The target is a cupin from Actinomycetota: MQPFTAFTDLTNEMAIPTDGTLSRVLFRDERIRVVGFAFDVDQELTEHTAASAAVIQVVSGRLRLTLGGESIDLGPTGWVYMAPGLPHSVVAAEPTVMLLTMLPARTETA

The starting binder is an antibody Fv with a heavy and a light chain: VH: QVQLVQSGAEVKKPGASVKVSCKAFGYTFTDSYIHWVRQAPGQGLEWVGWIRPKDNVVNYAQKFQGRVTMTRDTSISTAYMELSRLRSDDTAVYYCARQIVGELYLDIWGQGTMVTVSS VL: DIQMTQSPSSVSASVGDRVTIACRASESFNSTLNWYQQRPGKAPQLLIYAASSLYSGVPSRFSGSGSGTDFTLTINSLQPEDFATYYCQQMEDFMVTFGGGTKLEIK

Modelled complex:
């Protein structure tokens, strides 16, 4: 196993599907899980919650995020942290590649 | 009664495509993921991918990237799997299976659809 | 990707026997390990989820245990209907992997 994983151009790893959203695991280990999403325009991730904290970054395109009832626009160079349990949804304002980095909960030990 | 009912067996030639349907009964289709799992004759289970019907998000096993497309029609509670550029080693029974959102297991399985690819 | 290795690939046993089937992961995960039974010509059926939780309607002679990378399915007092193939399965939000299966045959 290589001691690193690299993607020099994430847009080459994520093809935008017609009238849908593709998700794909790009990297995982015990500490993080990195998922790429490719949205066609107007596609969405409907409101939900997750047990893991997560970070959203836009690689290309533009998203409208709803985070705990507050809406923001996120483009390239934007960065969003979401605490565990925060209700959120995503809508693509244009064809978009998004990176979701999930931070699994630590296992507590006595 | 909760069940998943799949389309009938298909015989295809190499290079063709196949589209298998999976209709859900007895529960709210959009409260679930639909997984596709295949099994070649005499072999084990192989995961193909899933679709989330509520928002049409898909996730495919790496082996099938570029050849599989999963879709759904929420008005008739039906999921579809299309596999293109078929070859003989795609001969298998294709199952759909339900995962309820919030759970991490496959509790209801369709009856399976045999797809035979031969010249 | 996580690889799931089952052992043995097959086992012969008699009615009334206790049978243990092993499943090993190539790396540790959050113990979302499920077990399925598949009778010949039938779709798989869920037996155990979350490593040790018995699915509704499954007989209590089935039990699961394990964590980290090592998991087991145990069948106490084997019945004629238990002769089938058993699959372990790892499931995370975006990745699903099955073990190769263990065929349980009548001796």
């Amino acid at each position: 196993m290589q001691p690193f994983t690299a993607f020099t151009d994430l847009t080459n790893e994520m093809a935008i599907p017609t009238d849908g959203t593709l998700s794909r695991v790009l990297f995982r280990d015990e500490r993080i899980r990195v998922v790429g999403f490719a949205f066609d325009v107007d596609q969405e991730l409907t409101e939900h919650t997750a047990a893991s904290a997560a970070v959203i970054q836009v690689v290309s395109g533009r998203l409208r995020l709803t985070l705990g009832g507050e809406s923001i626009d996120l483009g390239p160079t934007g960065w969003v942290y979401m605490a565990p349990g925060l209700p959120h949804s995503v809508v693509a304002a244009e064809p978009t590649v998004m990176l979701l980095t999930m931070l699994p909960a630590r296992t507590e030990t006595a | 009664q909760v069940q998943l009912v799949q389309s009938g067996a298909e015989v295809k030639k190499p290079g063709a495509s196949v589209k298998v349907s999976c209709k859900a009964f007895g529960y709210t289709f959009t409260d679930s993921y639909i997984h596709w799992v295949r099994q070649a004759p005499g072999q084990g289970l192989e995961w193909v991918g899933w679709i989330r019907p509520k928002d049409n998000v898909v996730n495919y096993a790496q082996k099938f990237q570029g050849r599989v497309t999963m879709t759904r029609d929420t008005s008739i509670s039906t999921a579809y799997m299309e596999l293109s550029r078929l070859r003989s080693d795609d001969t298998a029974v294709y199952y759909c299976a339900r995962q309820i959102v919030g759970e991490l297991y496959l509790d209801i399985w369709g009856q399976g659809t045999m797809v035979t690819v031969s010249s | 990707d996580i690889q799931m290795t089952q052992s043995p690939s097959s086992v012969s046993a008699s009615v009334g026997d206790r049978v243990t089937i092993a499943c090993r992961a190539s790396e540790s995960f959050n113990s979302t390990l499920n077990w399925y039974q598949q009778r010949p010509g039938k779709a798989p059926q869920l037996l155990i989820y979350a490593a040790s939780s018995l699915y509704s309607g499954v007989p209590s002679r089935f039990s699961g245990s394990g964590s980290g990378t090592d998991f087991t399915l145990t069948i106490n007092s084997l019945q004629p209907e238990d002769f089938a193939t058993y699959y372990c399965q790892q499931m995370e939000d975006f990745m699903v992997t099955f073990g190769g299966g263990t065929k349980l045959e009548i001796k």

The site spans several target strands and their adjoining loops. The heavy chain's CDR-H2 loop runs along target Thr21 to Ser23 and reaches Glu44 to Thr46. The light chain meets target Arg28 and Arg33 and a hydrophobic patch around Val25, Val35 and Phe37.

Binder residues are labelled heavy or light, and numbering is sequential along each chain. Every structure and every effect on binding described here comes from computation, not from measurement. Each candidate is compared with the parent sequence, the best design up to that point.

## Candidate 1: heavy Asn56Asp

Problem: Heavy Asn56 hydrogen-bonds to the backbone of target Asp19 and pairs backbone to backbone with Thr21. Can aspartate stand in?

Solution: The substitution is predicted to be strongly deleterious. No reliable bound arrangement emerges. Aspartate lacks the amide's hydrogen-bond donor and brings a negative charge near target Asp19, either of which could be responsible.

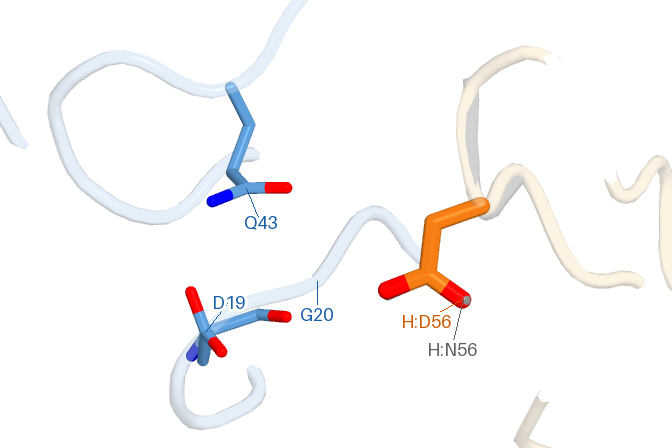
Heavy Asn56Asp is laid onto the parent's pose, with the old side chain gray, the new one orange, and target Asp19, Gly20 and Gln43 blue. In every panel, a dashed line is a polar contact in that particular model; some don't hold up in repeat predictions, and the text doesn't count them.

## Candidate 2: heavy Asn56Val/light Asp93Asn

Problem: Heavy Asn56 bonds to target Asp19 and Thr21, while light Asp93 in CDR-L3 grazes target Arg33 and Met102. What happens with valine and asparagine in their places?

Solution: The pair is predicted to be severely damaging, and the complex cannot be modelled with confidence. Valine has no side-chain donor for the target backbone, though the light substitution may share the blame.

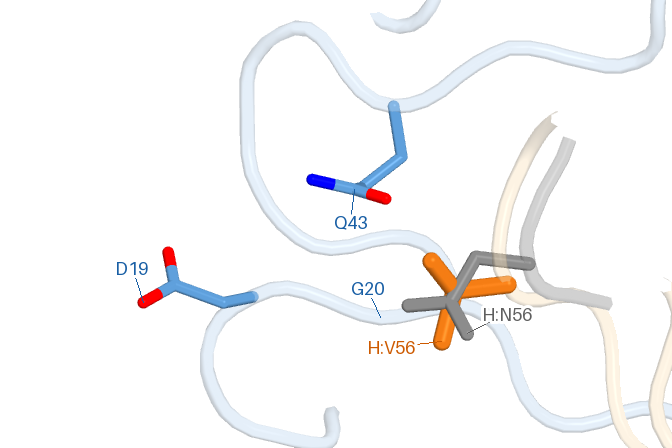
Heavy Asn56Val is shown with target Asp19, Gly20 and Gln43.

## Candidate 3: light Glu92Gln/Asp93Gly

Problem: In CDR-L3, light Glu92 forms salt bridges with target Arg28 and Arg33, and light Asp93 brushes Arg33 and Met102. What does removing both charges do?

Solution: It is predicted to be highly deleterious. The binder finds no dependable placement. Lost attraction to the arginines is a plausible cause, and glycine may also loosen the loop.

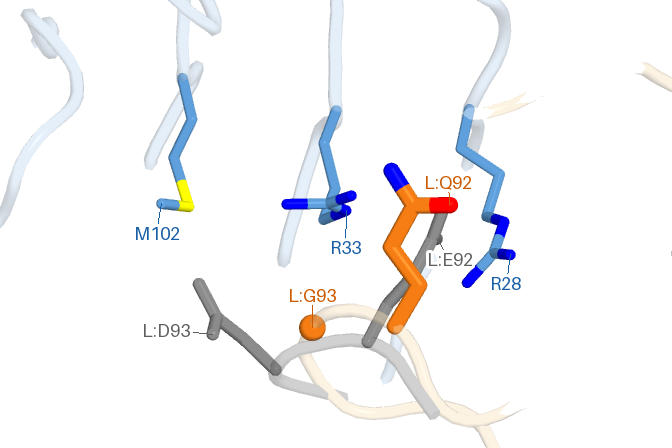
Light Glu92Gln/Asp93Gly appears beside target Arg28, Arg33 and Met102.

## Candidate 4: heavy Val58Thr

Problem: Heavy Val58 rests against target Leu22 while its backbone hydrogen-bonds with Thr21 and Ser23. Is the similarly shaped threonine equivalent?

Solution: Threonine is predicted to be very damaging, leaving no convincing bound model. Swapping a methyl for a hydroxyl probably makes this side chain a poorer partner for leucine.

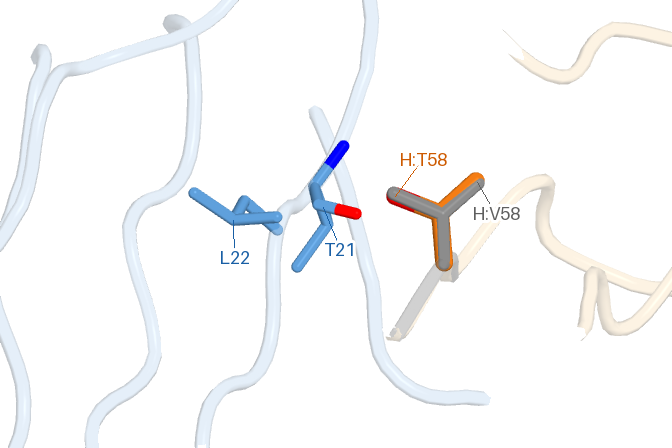
Heavy Val58Thr is overlaid on the parent's pose next to target Thr21 and Leu22.

## Candidate 5: heavy Val57Ser/light Ser28Asp

Problem: Heavy Val57 lies against target Thr21 and Leu45, and light Ser28 in CDR-L1 just reaches target Arg28. How do a heavy serine and a light aspartate fare?

Solution: Together they are predicted to be strongly deleterious. The binding geometry becomes uncertain. Serine may give up useful nonpolar contact, but the two effects cannot be separated.

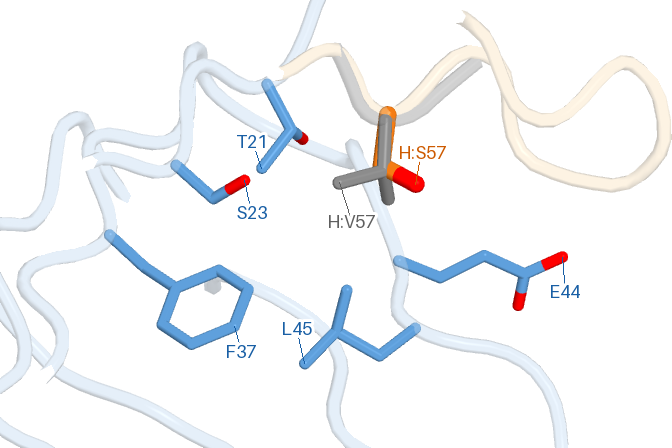
Heavy Val57Ser is placed on the parent's pose among target Thr21, Ser23, Phe37, Glu44 and Leu45.

## Candidate 6: heavy Val58His

Problem: Heavy Val58 pairs with the target strand and touches Leu22. Does a histidine ring suit this spot?

Solution: Histidine is predicted to be deleterious. It keeps the backbone pairing and Leu22 contact, and adds packing against target Thr21 and a hydrogen bond to its backbone. Those contacts do not explain the decline, although a preference for a nonpolar side chain would fit threonine's result too.

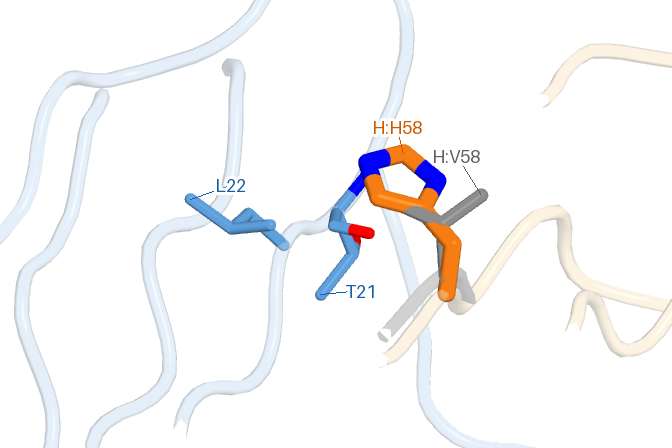
Heavy Val58His is drawn with target Thr21 and Leu22.

## Candidate 7: heavy Asp55Asn

Problem: Heavy Asp55 sits against target Glu44 and Thr46, hydrogen-bonding to the threonine's backbone and side chain. How does its neutral counterpart compare?

Solution: Asparagine is predicted to be severely damaging. No trustworthy complex results. A carboxylate can accept hydrogen bonds on both oxygens, so replacing one with a donor probably spoils the match to Thr46.

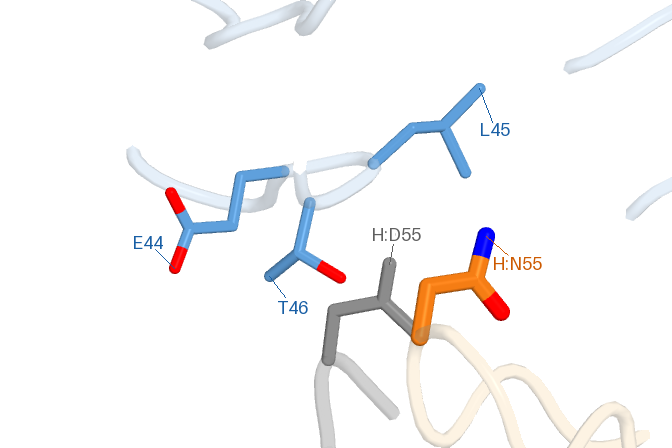
Heavy Asp55Asn is shown near target Glu44, Leu45 and Thr46.

## Candidate 8: light Glu92Asp

Problem: Light Glu92 pairs with the charges of target Arg28 and Arg33. What follows from shortening it by one carbon?

Solution: This is predicted to be beneficial, and the candidate becomes the parent sequence. Light Asp92 nestles against Arg33 and keeps that salt bridge, though not the one to Arg28. Light Phe29 gains contact with both arginines and light Asn30 with target Pro104, while light Phe94 leaves target Ser23. The shorter acid may let CDR-L1 settle closer.

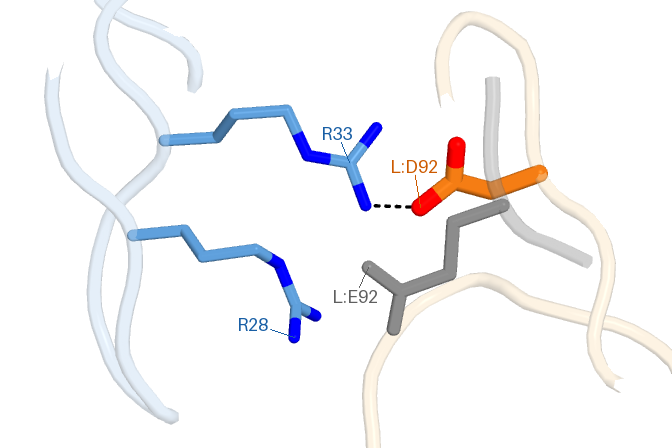
Light Glu92Asp appears with target Arg28 and Arg33.

## Candidate 9: heavy Trp50Tyr/light Asp93Gln

Problem: Heavy Trp50 only skims target Ser23, as light Asp93 does Arg33 and Met102. What do tyrosine and glutamine do at these margins?

Solution: The combination is predicted to be damaging. Tyrosine still skims Ser23, and glutamine makes no lasting contact. Heavy Asn59 loses the hydrogen bonds it makes to Ser23 in the parent, and light Phe29 comes off target Arg28. One or both original residues may help position their neighbours.

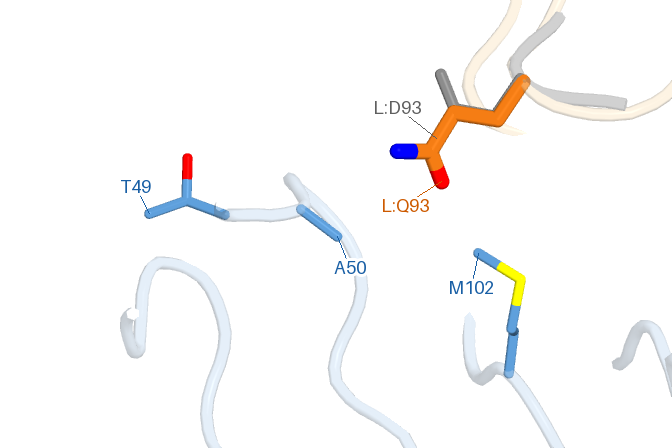
Light Asp93Gln is drawn with target Thr49, Ala50 and Met102.

## Candidate 10: heavy Lys54His

Problem: Heavy Lys54 in CDR-H2 leans on target Thr46. How does histidine do there?

Solution: It is predicted to be deleterious. Histidine retains the packing and adds a hydrogen bond to Thr46, so the contacts leave the result unexplained. An extra hydrogen bond need not improve a design.

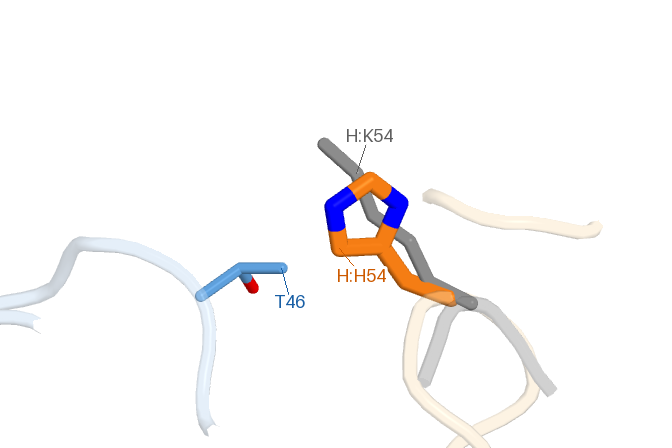
Heavy Lys54His is shown beside target Thr46.

## Candidate 11: light Phe29His

Problem: Light Phe29 in CDR-L1 touches target Arg28, Glu30, Ile32, Arg33 and Pro104. What does a smaller, more polar ring change?

Solution: The substitution is predicted to be roughly neutral, and the parent sequence stays. Histidine lies against target Asp29 instead, and light Asn30 loses Pro104. This largely polar surface may accommodate more than one loop arrangement.

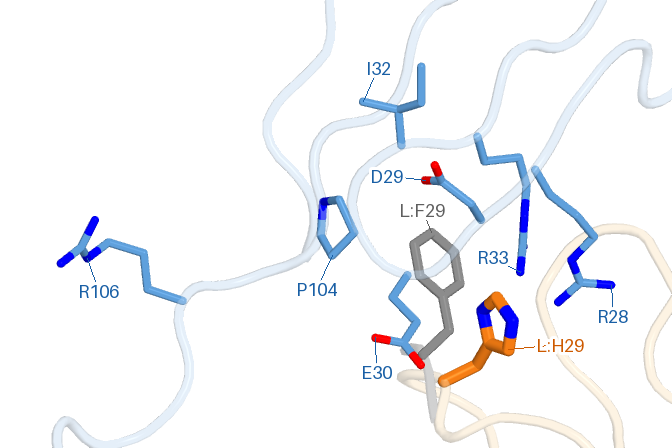
Light Phe29His appears among target Arg28, Asp29, Glu30, Ile32, Arg33 and Pro104.

## Candidate 12: heavy Asn56Gln/light Phe94Val

Problem: Heavy Asn56 bonds to target Asp19 and Thr21, and light Phe94 covers target Val25, Val35, Phe37 and Met102. What comes of a longer amide and a smaller hydrophobic group?

Solution: They are predicted to be highly damaging, with no credible docked structure. Valine probably underfills the patch and glutamine may overshoot its backbone partner, but neither is tested alone.

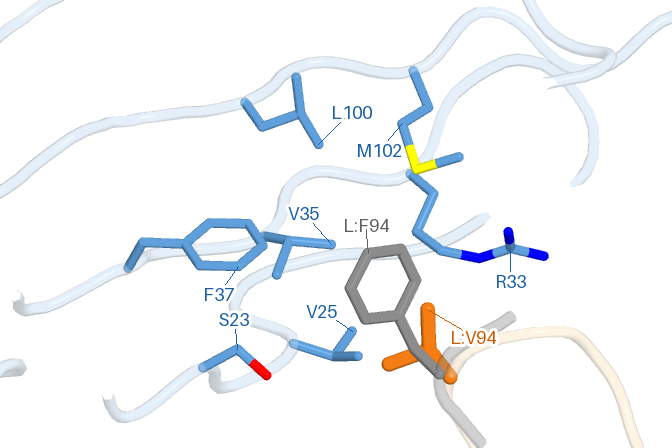
Light Phe94Val is shown with target residues including Val25, Val35, Phe37 and Met102.

## Candidate 13: heavy Asn56Tyr

Problem: The side chain of heavy Asn56 hydrogen-bonds to the backbone of target Asp19. How does an aromatic residue compare?

Solution: Tyrosine is predicted to be deleterious. It keeps the backbone pairing with target Thr21 and lies over Asp19 and Gly20, but the Asp19 hydrogen bond disappears, as does light Asn30's contact with target Pro104. Packing apparently does not replace the well-placed amide.

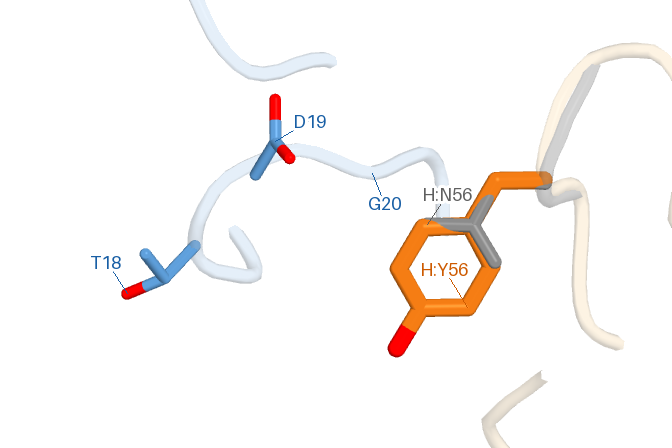
Heavy Asn56Tyr is drawn near target Thr18, Asp19 and Gly20.

## Candidate 14: heavy Arg52Leu/light Thr32Val

Problem: Heavy Arg52 in CDR-H2 grazes target Leu45, and light Thr32 in CDR-L1 has no persistent target contact. What if both become nonpolar?

Solution: The pair is predicted to be advantageous and is carried forward. Neither new residue steadily touches the target. However, heavy Asp55 gains contact with Leu45 and light Asn30 hydrogen-bonds to the backbone of target Ala105, while light Glu27 loses its salt bridge to target Arg28. The benefit may come through loop shape, from either substitution or both.

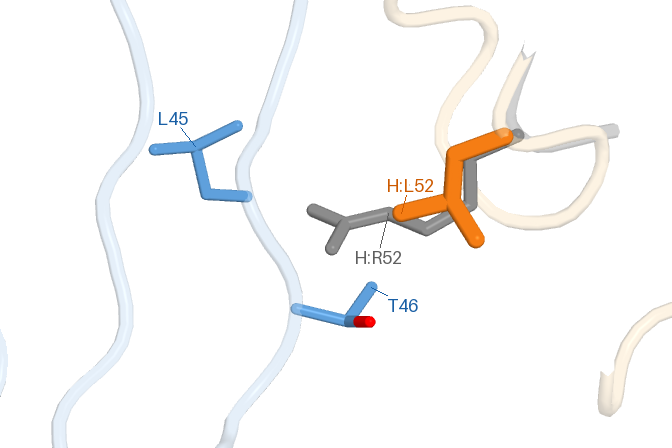
Heavy Arg52Leu appears with target Leu45 and Thr46.

## Candidate 15: heavy Pro53Ile/light Ser28Asn

Problem: Heavy Pro53 in CDR-H2 makes no consistent target contact, and light Ser28 now brushes target Glu30. What do isoleucine and asparagine bring?

Solution: These substitutions are predicted to be beneficial, and both join the parent sequence. Neither holds a contact of its own, but the backbone of light Phe29 gains a hydrogen bond to target Arg33. An indirect effect on the loops seems likely, with each substitution's share unknown.

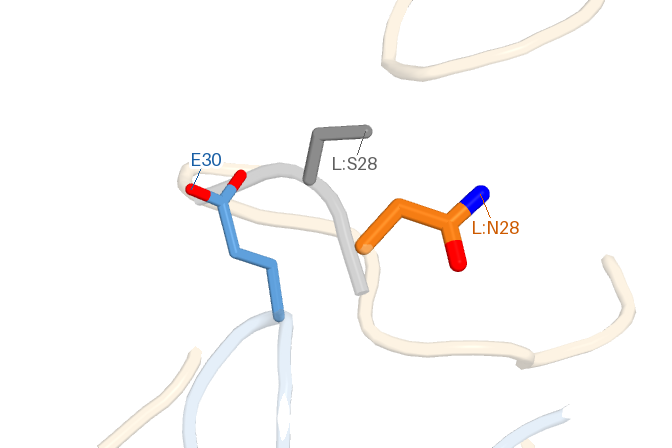
Light Ser28Asn is shown with target Glu30.

## Candidate 16: heavy Asp55Asn/Asn59His

Problem: Heavy Asp55 lies along target Glu44 to Thr46 and hydrogen-bonds to Thr46, while heavy Asn59 bonds to target Ser23. How do asparagine and histidine fare together?

Solution: The pair is predicted to be damaging. Histidine keeps the Ser23 bonds and adds packing along target Ser23 to Val25. Heavy Asn55 touches Glu44 and bonds to its backbone, but lets go of Leu45 and Thr46. Given candidate 7, that loss is the likelier cause.

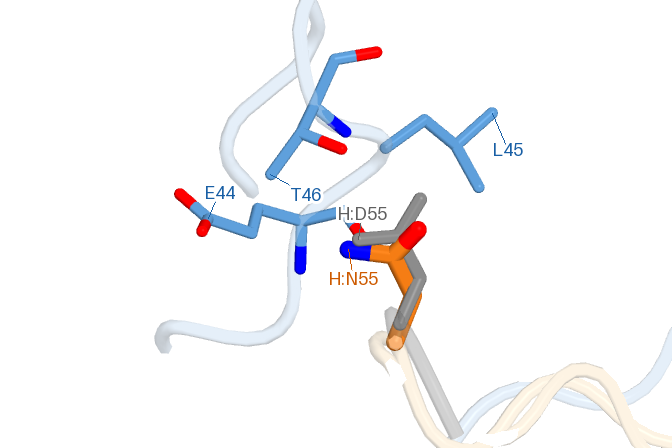
Heavy Asp55Asn is drawn alongside target Glu44, Leu45 and Thr46.

## Candidate 17: heavy Asp55Arg/light Phe29Tyr

Problem: Heavy Asp55 bonds to target Thr46 beside the acidic Glu44. Light Phe29 touches target Arg28 to Glu30 and bonds through its backbone to Arg33. What follows from reversing the charge and adding a ring hydroxyl?

Solution: This is predicted to be strongly deleterious. Arginine forms a salt bridge with Glu44, and heavy Gln65 reaches target Arg24, but heavy positions 54 and 55 both lose Thr46. Tyrosine keeps the packing without the Arg33 bond, and light Asp92 stops packing against Arg33. The new salt bridge apparently cannot offset these losses.

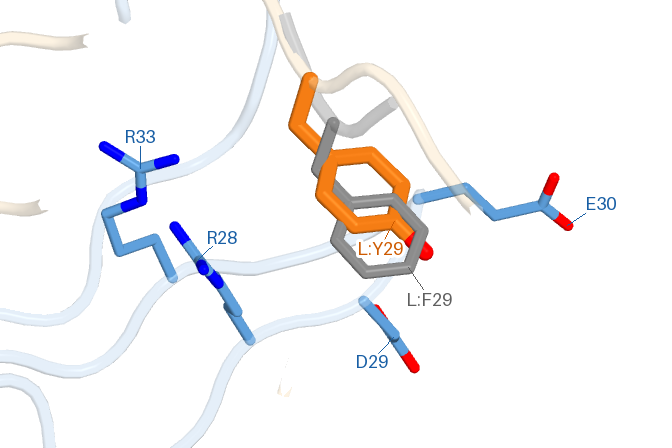
Light Phe29Tyr appears with target Arg28, Asp29, Glu30 and Arg33.

## Candidate 18: heavy Asp55Lys/Val57Ile

Problem: Heavy Asp55 contacts target Glu44, Leu45 and Thr46, and heavy Val57 rests on target Thr21. What do lysine and a slightly larger branched residue do?

Solution: They are predicted to be severely damaging. Lysine makes only a salt bridge to Glu44, while isoleucine keeps Thr21. Heavy Asn59, heavy Gln65 and light Glu27 gain contacts with target Ser23, Arg24 and Arg28, respectively. Heavy Lys54 loses Thr46, however, and light Phe29 loses target Arg28 and Asp29. Giving up Thr46 is again the probable cost.

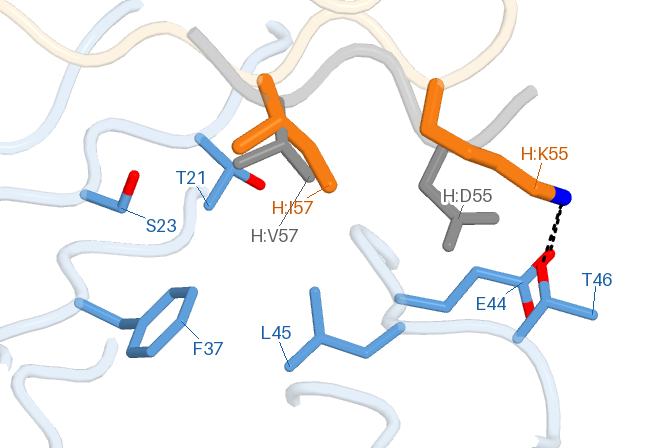
Heavy Asp55Lys/Val57Ile is shown among target Thr21, Ser23, Phe37, Glu44, Leu45 and Thr46.

## The resulting design

Candidate 15 is the best of the series, and its predicted binding is far better than the starting binder's. It carries heavy Arg52Leu/Pro53Ile and light Ser28Asn/Thr32Val/Glu92Asp.

Its sequence is: VH: QVQLVQSGAEVKKPGASVKVSCKAFGYTFTDSYIHWVRQAPGQGLEWVGWILIKDNVVNYAQKFQGRVTMTRDTSISTAYMELSRLRSDDTAVYYCARQIVGELYLDIWGQGTMVTVSS VL: DIQMTQSPSSVSASVGDRVTIACRASENFNSVLNWYQQRPGKAPQLLIYAASSLYSGVPSRFSGSGSGTDFTLTINSLQPEDFATYYCQQMDDFMVTFGGGTKLEIK

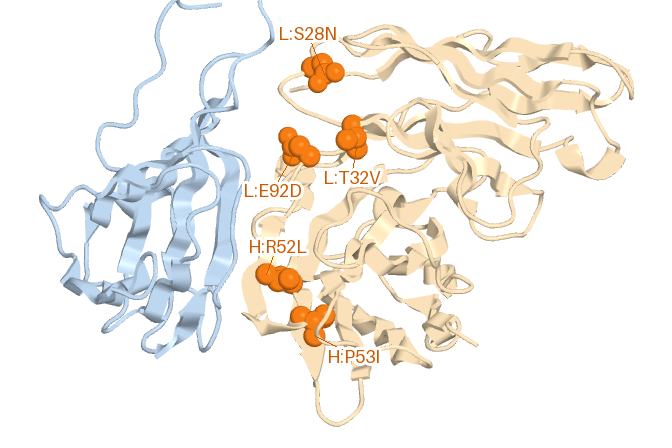
The whole final complex shows the target in pale blue, the binder in pale orange, and side chains that differ from the start as orange spheres.

## What this target wants

On the heavy chain, the predictions favor a CDR-H2 whose backbone pairs with target Thr21 and Ser23. They prefer aspartate at heavy 55 to accept hydrogen bonds from target Thr46, asparagine at heavy 56 for the target Asp19 backbone, and a compact nonpolar valine at heavy 58 against target Leu22. Heavy Lys54, Val57 and Asn59 complete this stretch.

On the light chain, they favor a short acid at position 92 facing target Arg28 and Arg33, both of which it bridges in the final model. A large hydrophobic residue at light 94 appears to suit the patch around target Val35 and Phe37, though it is never varied alone. Light 29 tolerates histidine as well as phenylalanine, and loop positions just outside the interface can offer gains.

The predictions argue against neutralizing or reversing the charge at heavy 55, replacing heavy Asn56, making heavy 58 polar, or removing both acids at light 92 and 93. An added hydrogen bond or salt bridge is a poor trade in these models when it costs the hold on target Thr46.